Client: My target is a DNA-binding protein from Bacillales: MKEIDKYMTPSEAAFYWGIPRETIKNKYSPSLMNEKQINDLKRMLQEGLVKYFLHPEGKRKEWIISRQAMYEWFGEPKGK

My starting antibody Fv is: VH: QITLKESGPTLVKPTQTLTLTCTFSGFSLDSVKSITSWIRQPPGKALEWLASISNDDIKAYNPSLKSRLTVTKDTSKNQVVLTMTNMDPVDTATYYCARTSEHDNFYWGQGTLVTVSS VL: DIQMTQSPSSLSTSVGDRVTITCRASQDILAELAWYQQKPGKAPKLLIYDAVTLQSGVASRFSGSGSGTDFTFTISSLQPEDVATYFCQQLVMMKTTFGQGTKLEIK

Backbone model:
């Protein structure tokens, strides 16, 4: 597996896991989280399991999600 | 479109209990992951968060006011209710309800001014 | 609890000037920060969310920047209709908190 194939956009993650995009977004939407979920997300950011990019031109925040993050959140892909 | 409206008394005497209701339309309280918040603003002062309640009935309170606050929801009426005990003139403020969900930023109600005077 | 420290508390400047307002969070808020404009007697109006993202229908002279704990709000060229109080809001967890506000006036 190539190094870059370990990482996905949210749309790719939703497709491969067979999970609604909204359900995945809840795993990285800090406003809807409790303290434990926030601490888990901060850990995953620190460990490089997820990242986000803030557009200098004021566009929407973009996320990249590792396969390992998806395994940790949802387990094995359900297949397509 | 989500619409929020605060209702309740506009005048309260010191020591009385304030009850405010936030009524939603265009949205069911339990249909999505969401949080409803109560926020107040004394005239000319900063906004202060009071309490929040999730669609899953998880609650959070401002620690400095926690003993005076209760937040509940009534799904059948599509309402969130704030109760604040032992009102004092310093509690005079505009009270807002607001809501956030999945992708949504805060949707704010119009606010209701509550005056506490002896 | 996450504290938001906003500065300055007031600012008086001229039409056409660049305005800069800052907010500092007591801990990393994952860019979950909003900037609001509020005029007397009105509910807050959202200008910027996710620290940098311009709300639909908001003039492009408004912008936000920063990450982690340090955030900046900018008006590139002040207009007369921009006289208002501006404040930040952190949106991490159910326990939202607000900056104290910056009262912006024109000389």
């Amino acid at each position: 597996m190539k190094e870059i194939d370990k990482y996905m956009t949210p749309s790719e993650a939703a497709f491969y896991w067979g999970i609604p995009r909204e359900t995945i977004k809840n795993k990285y939407s800090p406003s809807l989280m409790n303290e434990k979920q926030i601490n888990d997300l901060k850990r995953m950011l620190q460990e490089g399991l997820v990242k986000y990019f803030l557009h200098p031109e004021g566009k929407r925040k973009e996320w990249i999600i590792s396969r390992q993050a998806m395994y940790e959140w949802f387990g094995e892909p359900k297949g397509k | 479109q989500i619409t929020l409206k605060e209702s309740g008394p506009t005048l309260v005497k010191p020591t009385q209990t304030l009850t405010l209701t936030c009524t939603f339309s265009g949205f069911s309280l339990d249909s999505v992951k969401s949080i409803t918040s109560w926020i107040r603003q004394p005239p000319g002062k900063a906004l202060e968060w009071l309490a929040s309640i999730s669609n899953d009935d998880i609650k959070a309170y401002n620690p400095s006011l926690k003993s005076r606050l209760t937040v509940t929801k009534d799904t059948s009426k599509n309402q969130v209710v704030l109760t604040m005990t032992n009102m004092d003139p310093v509690d005079t403020a505009t009270y807002y309800c607001a809501r956030t969900s999945e992708h949504d930023n805060f949707y704010w109600g119009q606010g209701t001014l509550v005056t506490v005077s002896s | 609890d996450i504290q938001m420290t906003q500065s300055p508390s007031s600012l008086s400047t001229s039409v056409g000037d660049r305005v800069t307002i800052t907010c500092r969070a007591s801990q990393d808020i994952l860019a979950e920060l909003a900037w609001y404009q509020q005029k007397p007697g009105k509910a807050p109006k959202l200008l910027i969310y996710d620290a940098v993202t311009l709300q639909s229908g908001v003039a492009s002279r408004f912008s936000g920047s920063g990450s982690g704990t340090d955030f900046t709000f900018t008006i590139s060229s002040l207009q007369p209709e921009d006289v208002a109080t501006y404040f930040c809001q952190q949106l991490v967890m159910m326990k939202t908190t607000f900056g104290q506000g910056t009262k912006l006036e024109i000389k």

Where do they meet?

Consultant: The heavy chain sits by target Glu22 and Leu32. The light chain covers the target's Pro30 loop, helical Ile38 and Lys42, a Tyr52/Leu54 patch and a basic loop from Gly58 to Lys61. All structures and effects here come from computation, so they are plausible but untested. Binder residues carry H: or L:, target residues have no prefix, and numbering is sequential along each chain.

Client: L:Val92 in CDR-L3 rests against Ile38. Will the target be bound less tightly after L:Val92Trp?

Consultant: Yes, less tightly, by prediction. The indole also reaches Pro30 and Lys42, but L:Ala31 loses Tyr52 and Leu54. Its bulk may displace neighbouring CDR-L1.

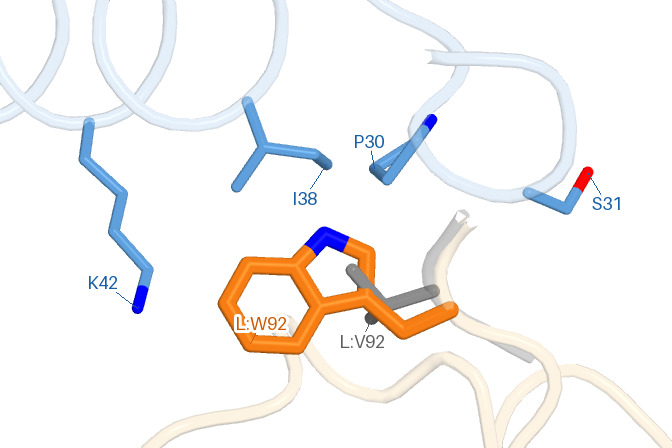
L:Val92Trp beside Pro30, Ile38 and Lys42, with the old side chain gray, the new one orange and target residues blue. Here and below, any dashes link polar atoms that lie close in one sampled model; the discussion ignores those that don't recur across predictions.

Client: H:Glu102 in CDR-H3 lies against Glu22, another acid. Quick sanity check on H:Glu102Trp: gain, loss, or wash?

Consultant: A predicted wash, so the start remains the current lead. Tryptophan touches Glu22, Lys25 and Leu32 and hydrogen-bonds to Lys25 and Asn26. Accommodating the ring may offset the relief from charge repulsion.

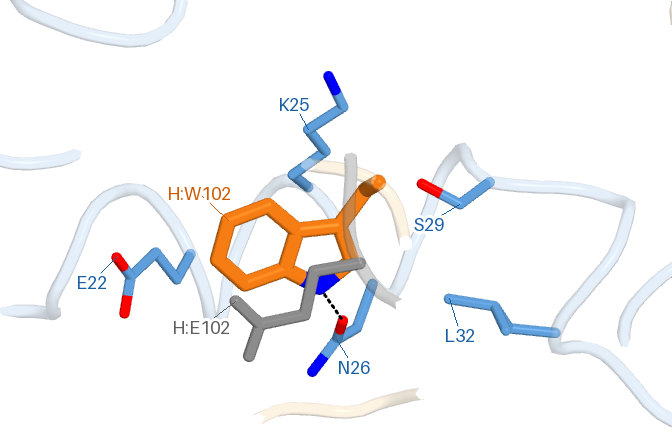
H:Glu102Trp with Glu22, Lys25, Asn26 and Leu32.

Client: In CDR-L2, L:Thr53 lines Gly58 through Arg60 and hydrogen-bonds to the Lys59 backbone, while L:Leu54 pairs backbones with Gly58. How does L:Thr53Glu/L:Leu54His alter the interaction?

Consultant: The modelled interaction is diminished. Glutamate bonds to the Arg60 and Lys61 backbones instead, and histidine only grazes Gly58. The original hydrogen bonds may matter more than complementary charge.

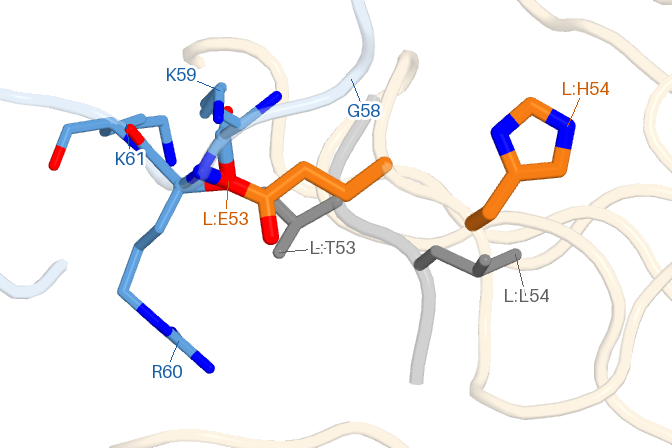
L:Thr53Glu/L:Leu54His along Gly58 through Lys61.

Client: L:Glu32 in CDR-L1 touches Pro30 and forms a salt bridge with Lys61; L:Val52 in CDR-L2 meets target Leu54. Suppose L:Glu32Ile/L:Val52His were introduced. What would happen to binding?

Consultant: It is predicted to weaken greatly. No reliable bound arrangement emerges, so I cannot describe new contacts. Isoleucine cannot keep the salt bridge, but either mutation could be responsible.

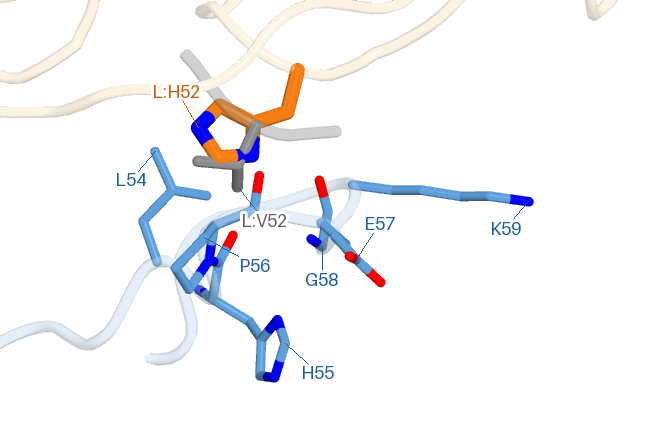
L:Val52His near target Leu54, His55 and Pro56.

Client: H:Ile58 in CDR-H2 has no lasting target contact, and H:Glu102 still faces Glu22. Will the target be bound less tightly after H:Ile58Asp/H:Glu102Val?

Consultant: No, more tightly, the prediction says, and this becomes the current lead. Valine contacts Glu22 and Lys25, with a backbone hydrogen bond to the latter, while H:Asp58 stays unengaged. Removing repulsion without adding bulk probably helps, though neither mutation appears alone.

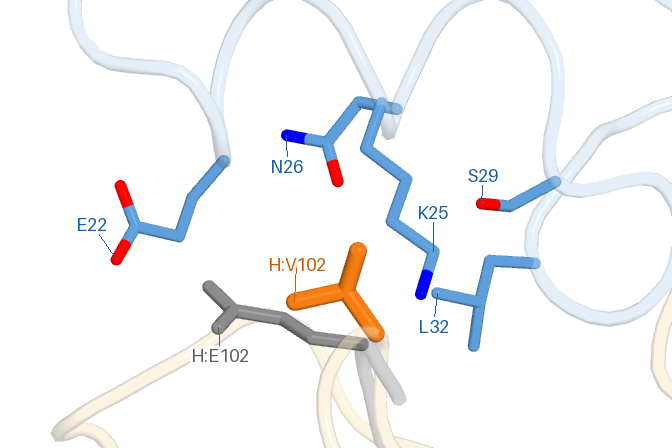
H:Glu102Val beside Glu22 and Lys25.

Client: That valine sits by Glu22 and Lys25, and L:Asp28 in CDR-L1 has a backbone hydrogen bond to Lys42. H:Val102Asp/L:Asp28Gln: gain, loss, or wash?

Consultant: A large predicted loss. Glutamine keeps the Lys42 bond, but aspartate returns negative charge to Glu22's vicinity, the likely cost. L:Leu54 also loses its Gly58 bond.

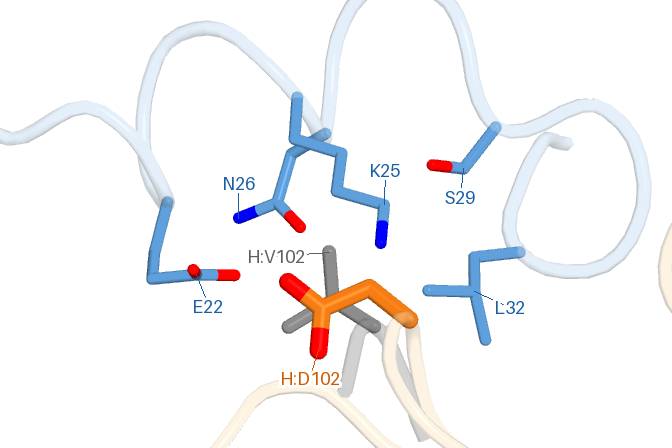
H:Val102Asp with Glu22, Lys25 and Leu32.

Client: L:Val52 touches target Leu54, and L:Thr53 holds the Lys59 backbone. How does L:Val52Ala/L:Thr53Gly change the interaction?

Consultant: It is diminished in the prediction. Both smaller residues merely skim the loop, and the threonine's hydrogen bond disappears. This surface seems to need side chains that fill the gap.

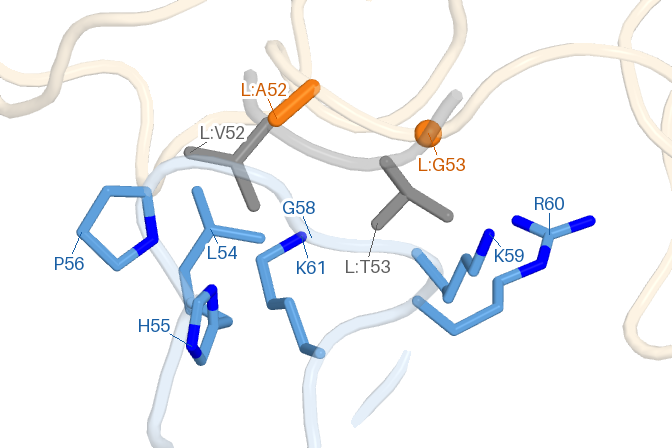
L:Val52Ala/L:Thr53Gly near target Leu54, Gly58 and Lys59.

Client: L:Met93 in CDR-L3 pairs backbones with Pro30 and leans on Asn34, Glu35 and Ile38. What would happen with L:Met93Gly?

Consultant: Binding is expected to improve, and the mutation joins the current lead. Glycine keeps only the Pro30 bond, while a backbone bond to Ser31 passes from L:Met94 to L:Leu91. The loop may settle more easily without a side chain here.

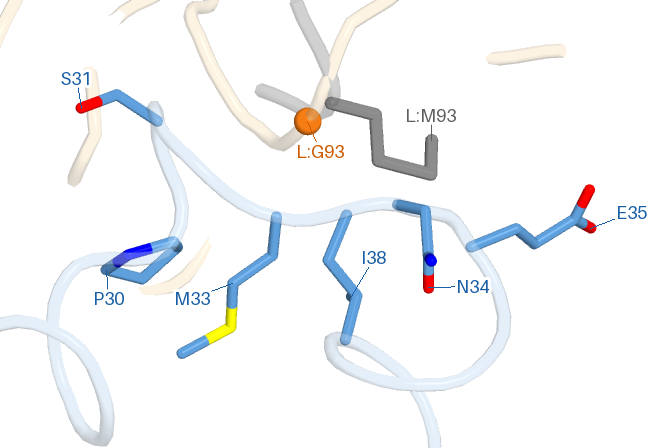
L:Met93Gly among Pro30, Ser31, Glu35 and Ile38.

Client: H:Val102 contacts Lys25, and L:Ala31 in CDR-L1 meets Tyr52 and Leu54. Will the target be held less tightly after H:Val102Tyr/L:Ala31Tyr?

Consultant: Yes, less tightly, as modelled. L:Tyr31 adds Pro30, Lys61 and Trp63, and H:Tyr102 touches Glu22 and Lys25. However, the backbone bond to Lys25 goes and H:His103 loses Glu22, suggesting that the rings disturb existing contacts.

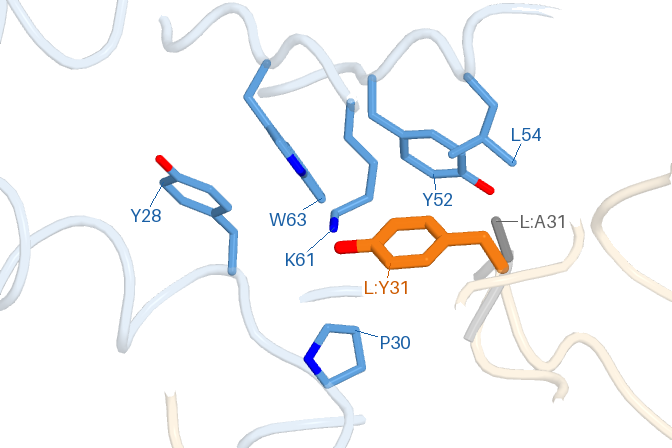
L:Ala31Tyr with Pro30, Tyr52, Leu54 and Trp63.

Client: In CDR-L3, L:Leu91 and L:Gly93 pair backbones with Ser31 and Pro30, respectively. Is L:Leu91Ala/L:Gly93Arg a gain, loss, or wash?

Consultant: A large computed loss. Arginine keeps the Pro30 bond, touches Ile38 and forms a salt bridge with Glu35, but alanine loses the Ser31 bond. Shrinking one side chain, enlarging the other, or both may unsettle the loop.

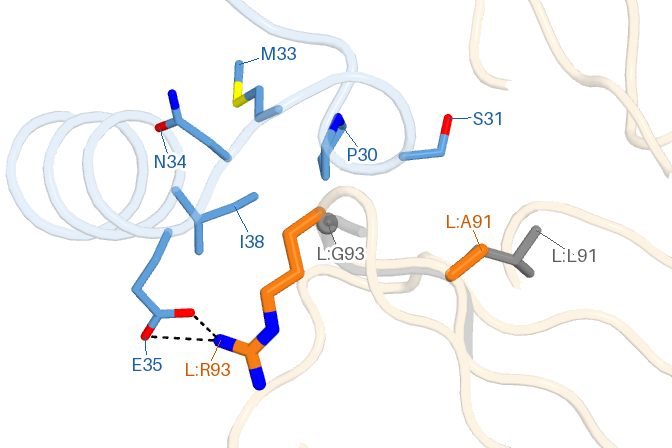
L:Leu91Ala/L:Gly93Arg by Pro30, Ser31, Glu35 and Ile38.

Client: H:Ser101 in CDR-H3 just brushes Leu32, and L:Asp28 has its backbone bond to Lys42. How does H:Ser101Asp/L:Asp28Ser alter the interaction?

Consultant: The predicted interaction is enhanced, so both enter the current lead. Their own contacts hardly change, but H:Asp104 gains a salt bridge with Lys25 and H:Val102 reaches Glu22 and Leu32, while some light-chain contacts lapse. The benefit may be indirect, through better seating of CDR-H3, and this round cannot separate the two mutations.

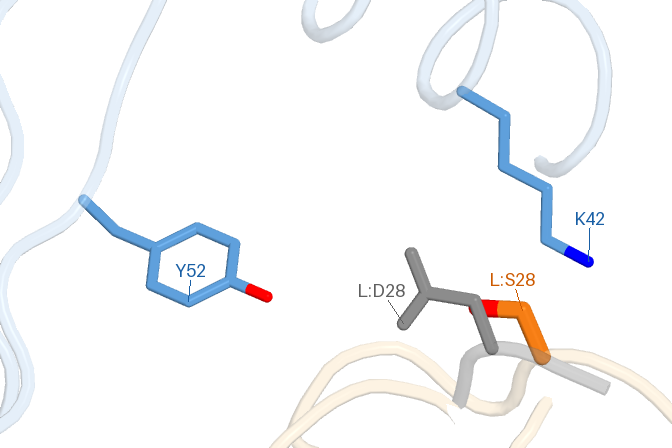
L:Asp28Ser near Lys42 and Tyr52.

Client: H:Ser34 in CDR-H1 grazes Leu32, and L:Leu91 now only skims Pro30 and Ser31. Suppose we introduce H:Ser34Thr/L:Leu91Val?

Consultant: Binding is expected to weaken. Threonine remains peripheral and valine meets Ser31, while H:Lys33 loses Asn26 and H:Val102 loses Glu22. The branching near the backbone may shift these loops.

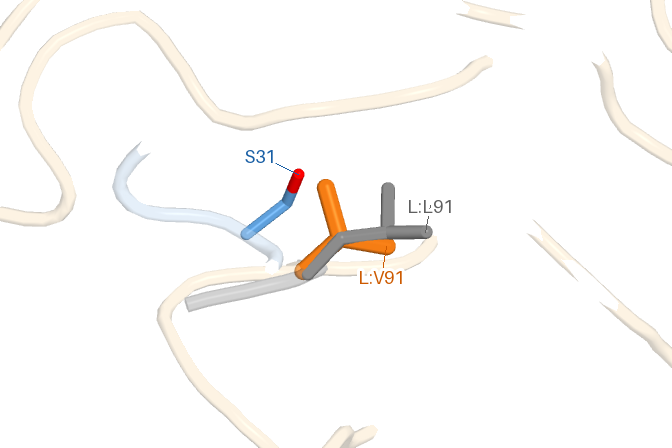
L:Leu91Val beside Ser31.

Client: L:Val52 still rests on target Leu54. Will binding be less tight after L:Val52Glu?

Consultant: Yes, according to the prediction. Glutamate still touches Leu54, so the contacts alone don't explain it. A charged group is plausibly a poorer neighbour for leucine.

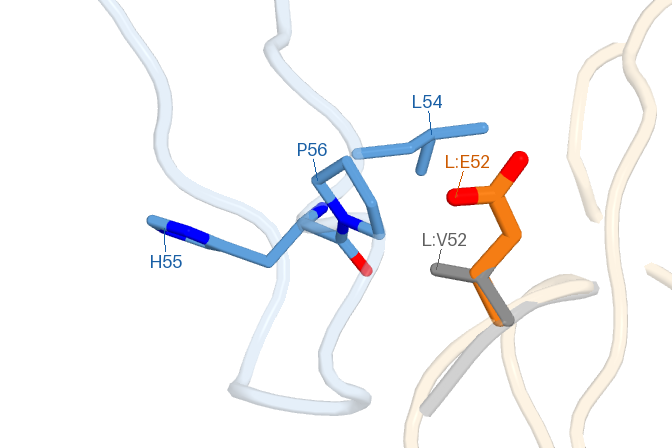
L:Val52Glu with target Leu54, His55 and Pro56.

Client: H:Lys33 in CDR-H1 touches Asn26 and Leu32, and L:Val92 meets Ile38. Quick check on H:Lys33Ile/L:Val92Phe: gain, loss, or wash?

Consultant: A computed wash, so neither is kept. Isoleucine retains only Asn26. Phenylalanine adds Pro30 and Lys42, but CDR-L1 loses contacts with those same residues, which looks like an even trade.

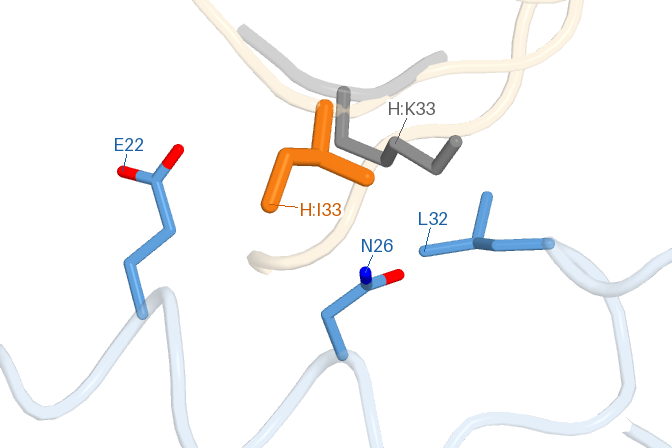
H:Lys33Ile near Glu22, Asn26 and Leu32.

Client: L:Thr53 lies against Lys59 and Arg60, bonded to the Lys59 backbone. How does L:Thr53Asn affect the interaction?

Consultant: The modelled interaction is sharply diminished. Asparagine scarcely reaches the loop and drops that bond; farther away, H:His103 loses its Glu22 bond and H:Asp104 its Lys25 bridge. Threonine's shape apparently matters as well as its polarity.

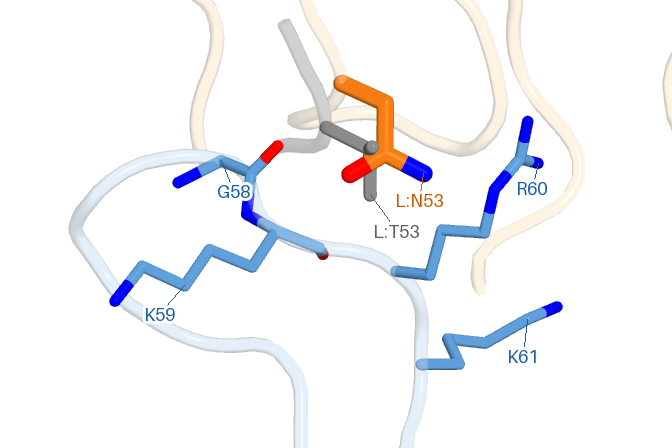
L:Thr53Asn along Gly58, Lys59 and Arg60.

Client: H:His103 in CDR-H3 touches and hydrogen-bonds to Glu22. What would H:His103Asn do to binding?

Consultant: It is predicted to weaken. Asparagine bonds to Lys25 instead, H:Val102 loses its bond there, and H:Asp104 loses its bridges to Lys25 and Arg60. Switching partners probably disrupts the surrounding polar network.

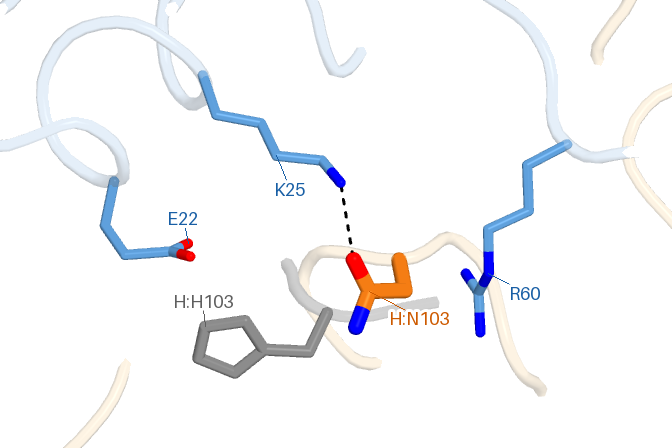
H:His103Asn with Glu22, Lys25 and Arg60.

Client: Which design ranks best overall?

Consultant: The one carrying H:Ile58Asp/H:Ser101Asp/H:Glu102Val and L:Asp28Ser/L:Met93Gly, predicted to bind far better than the start: VH: QITLKESGPTLVKPTQTLTLTCTFSGFSLDSVKSITSWIRQPPGKALEWLASISNDDDKAYNPSLKSRLTVTKDTSKNQVVLTMTNMDPVDTATYYCARTDVHDNFYWGQGTLVTVSS VL: DIQMTQSPSSLSTSVGDRVTITCRASQSILAELAWYQQKPGKAPKLLIYDAVTLQSGVASRFSGSGSGTDFTFTISSLQPEDVATYFCQQLVGMKTTFGQGTKLEIK

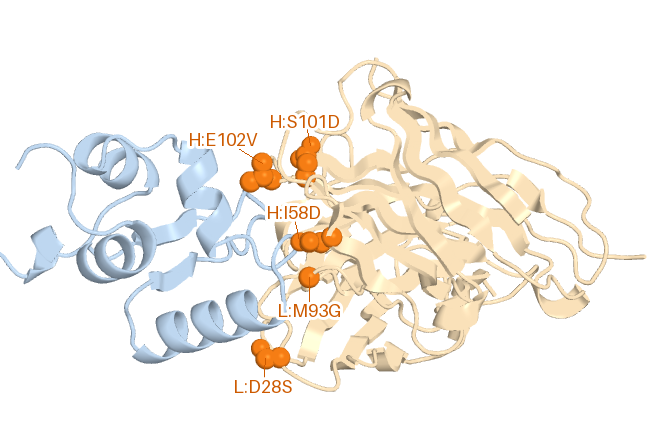
The final complex, with the target pale blue, the binder pale orange and side chains that differ from the start as orange spheres.

Client: What does this target want from a binder?

Consultant: Facing Glu22 and Lys25, the predictions favor compact, neutral H:Val102, hydrogen-bonding H:His103 and acidic H:Asp104. Along the basic loop, they favor L:Thr53 against the Lys59 backbone, the L:Leu54 backbone paired with Gly58, and the acids L:Glu32 and L:Asp50 at Lys61. Modest nonpolar side chains suit the hydrophobic patches: L:Ala31 and L:Val52 by target Leu54, and L:Val92 on Ile38. At Pro30, L:Gly93 needs only its backbone.

They argue against an acid at H:102 or L:52, against replacing L:Thr53, and against adding aromatic bulk just to touch more surface, since those extra contacts often come at a neighbour's expense.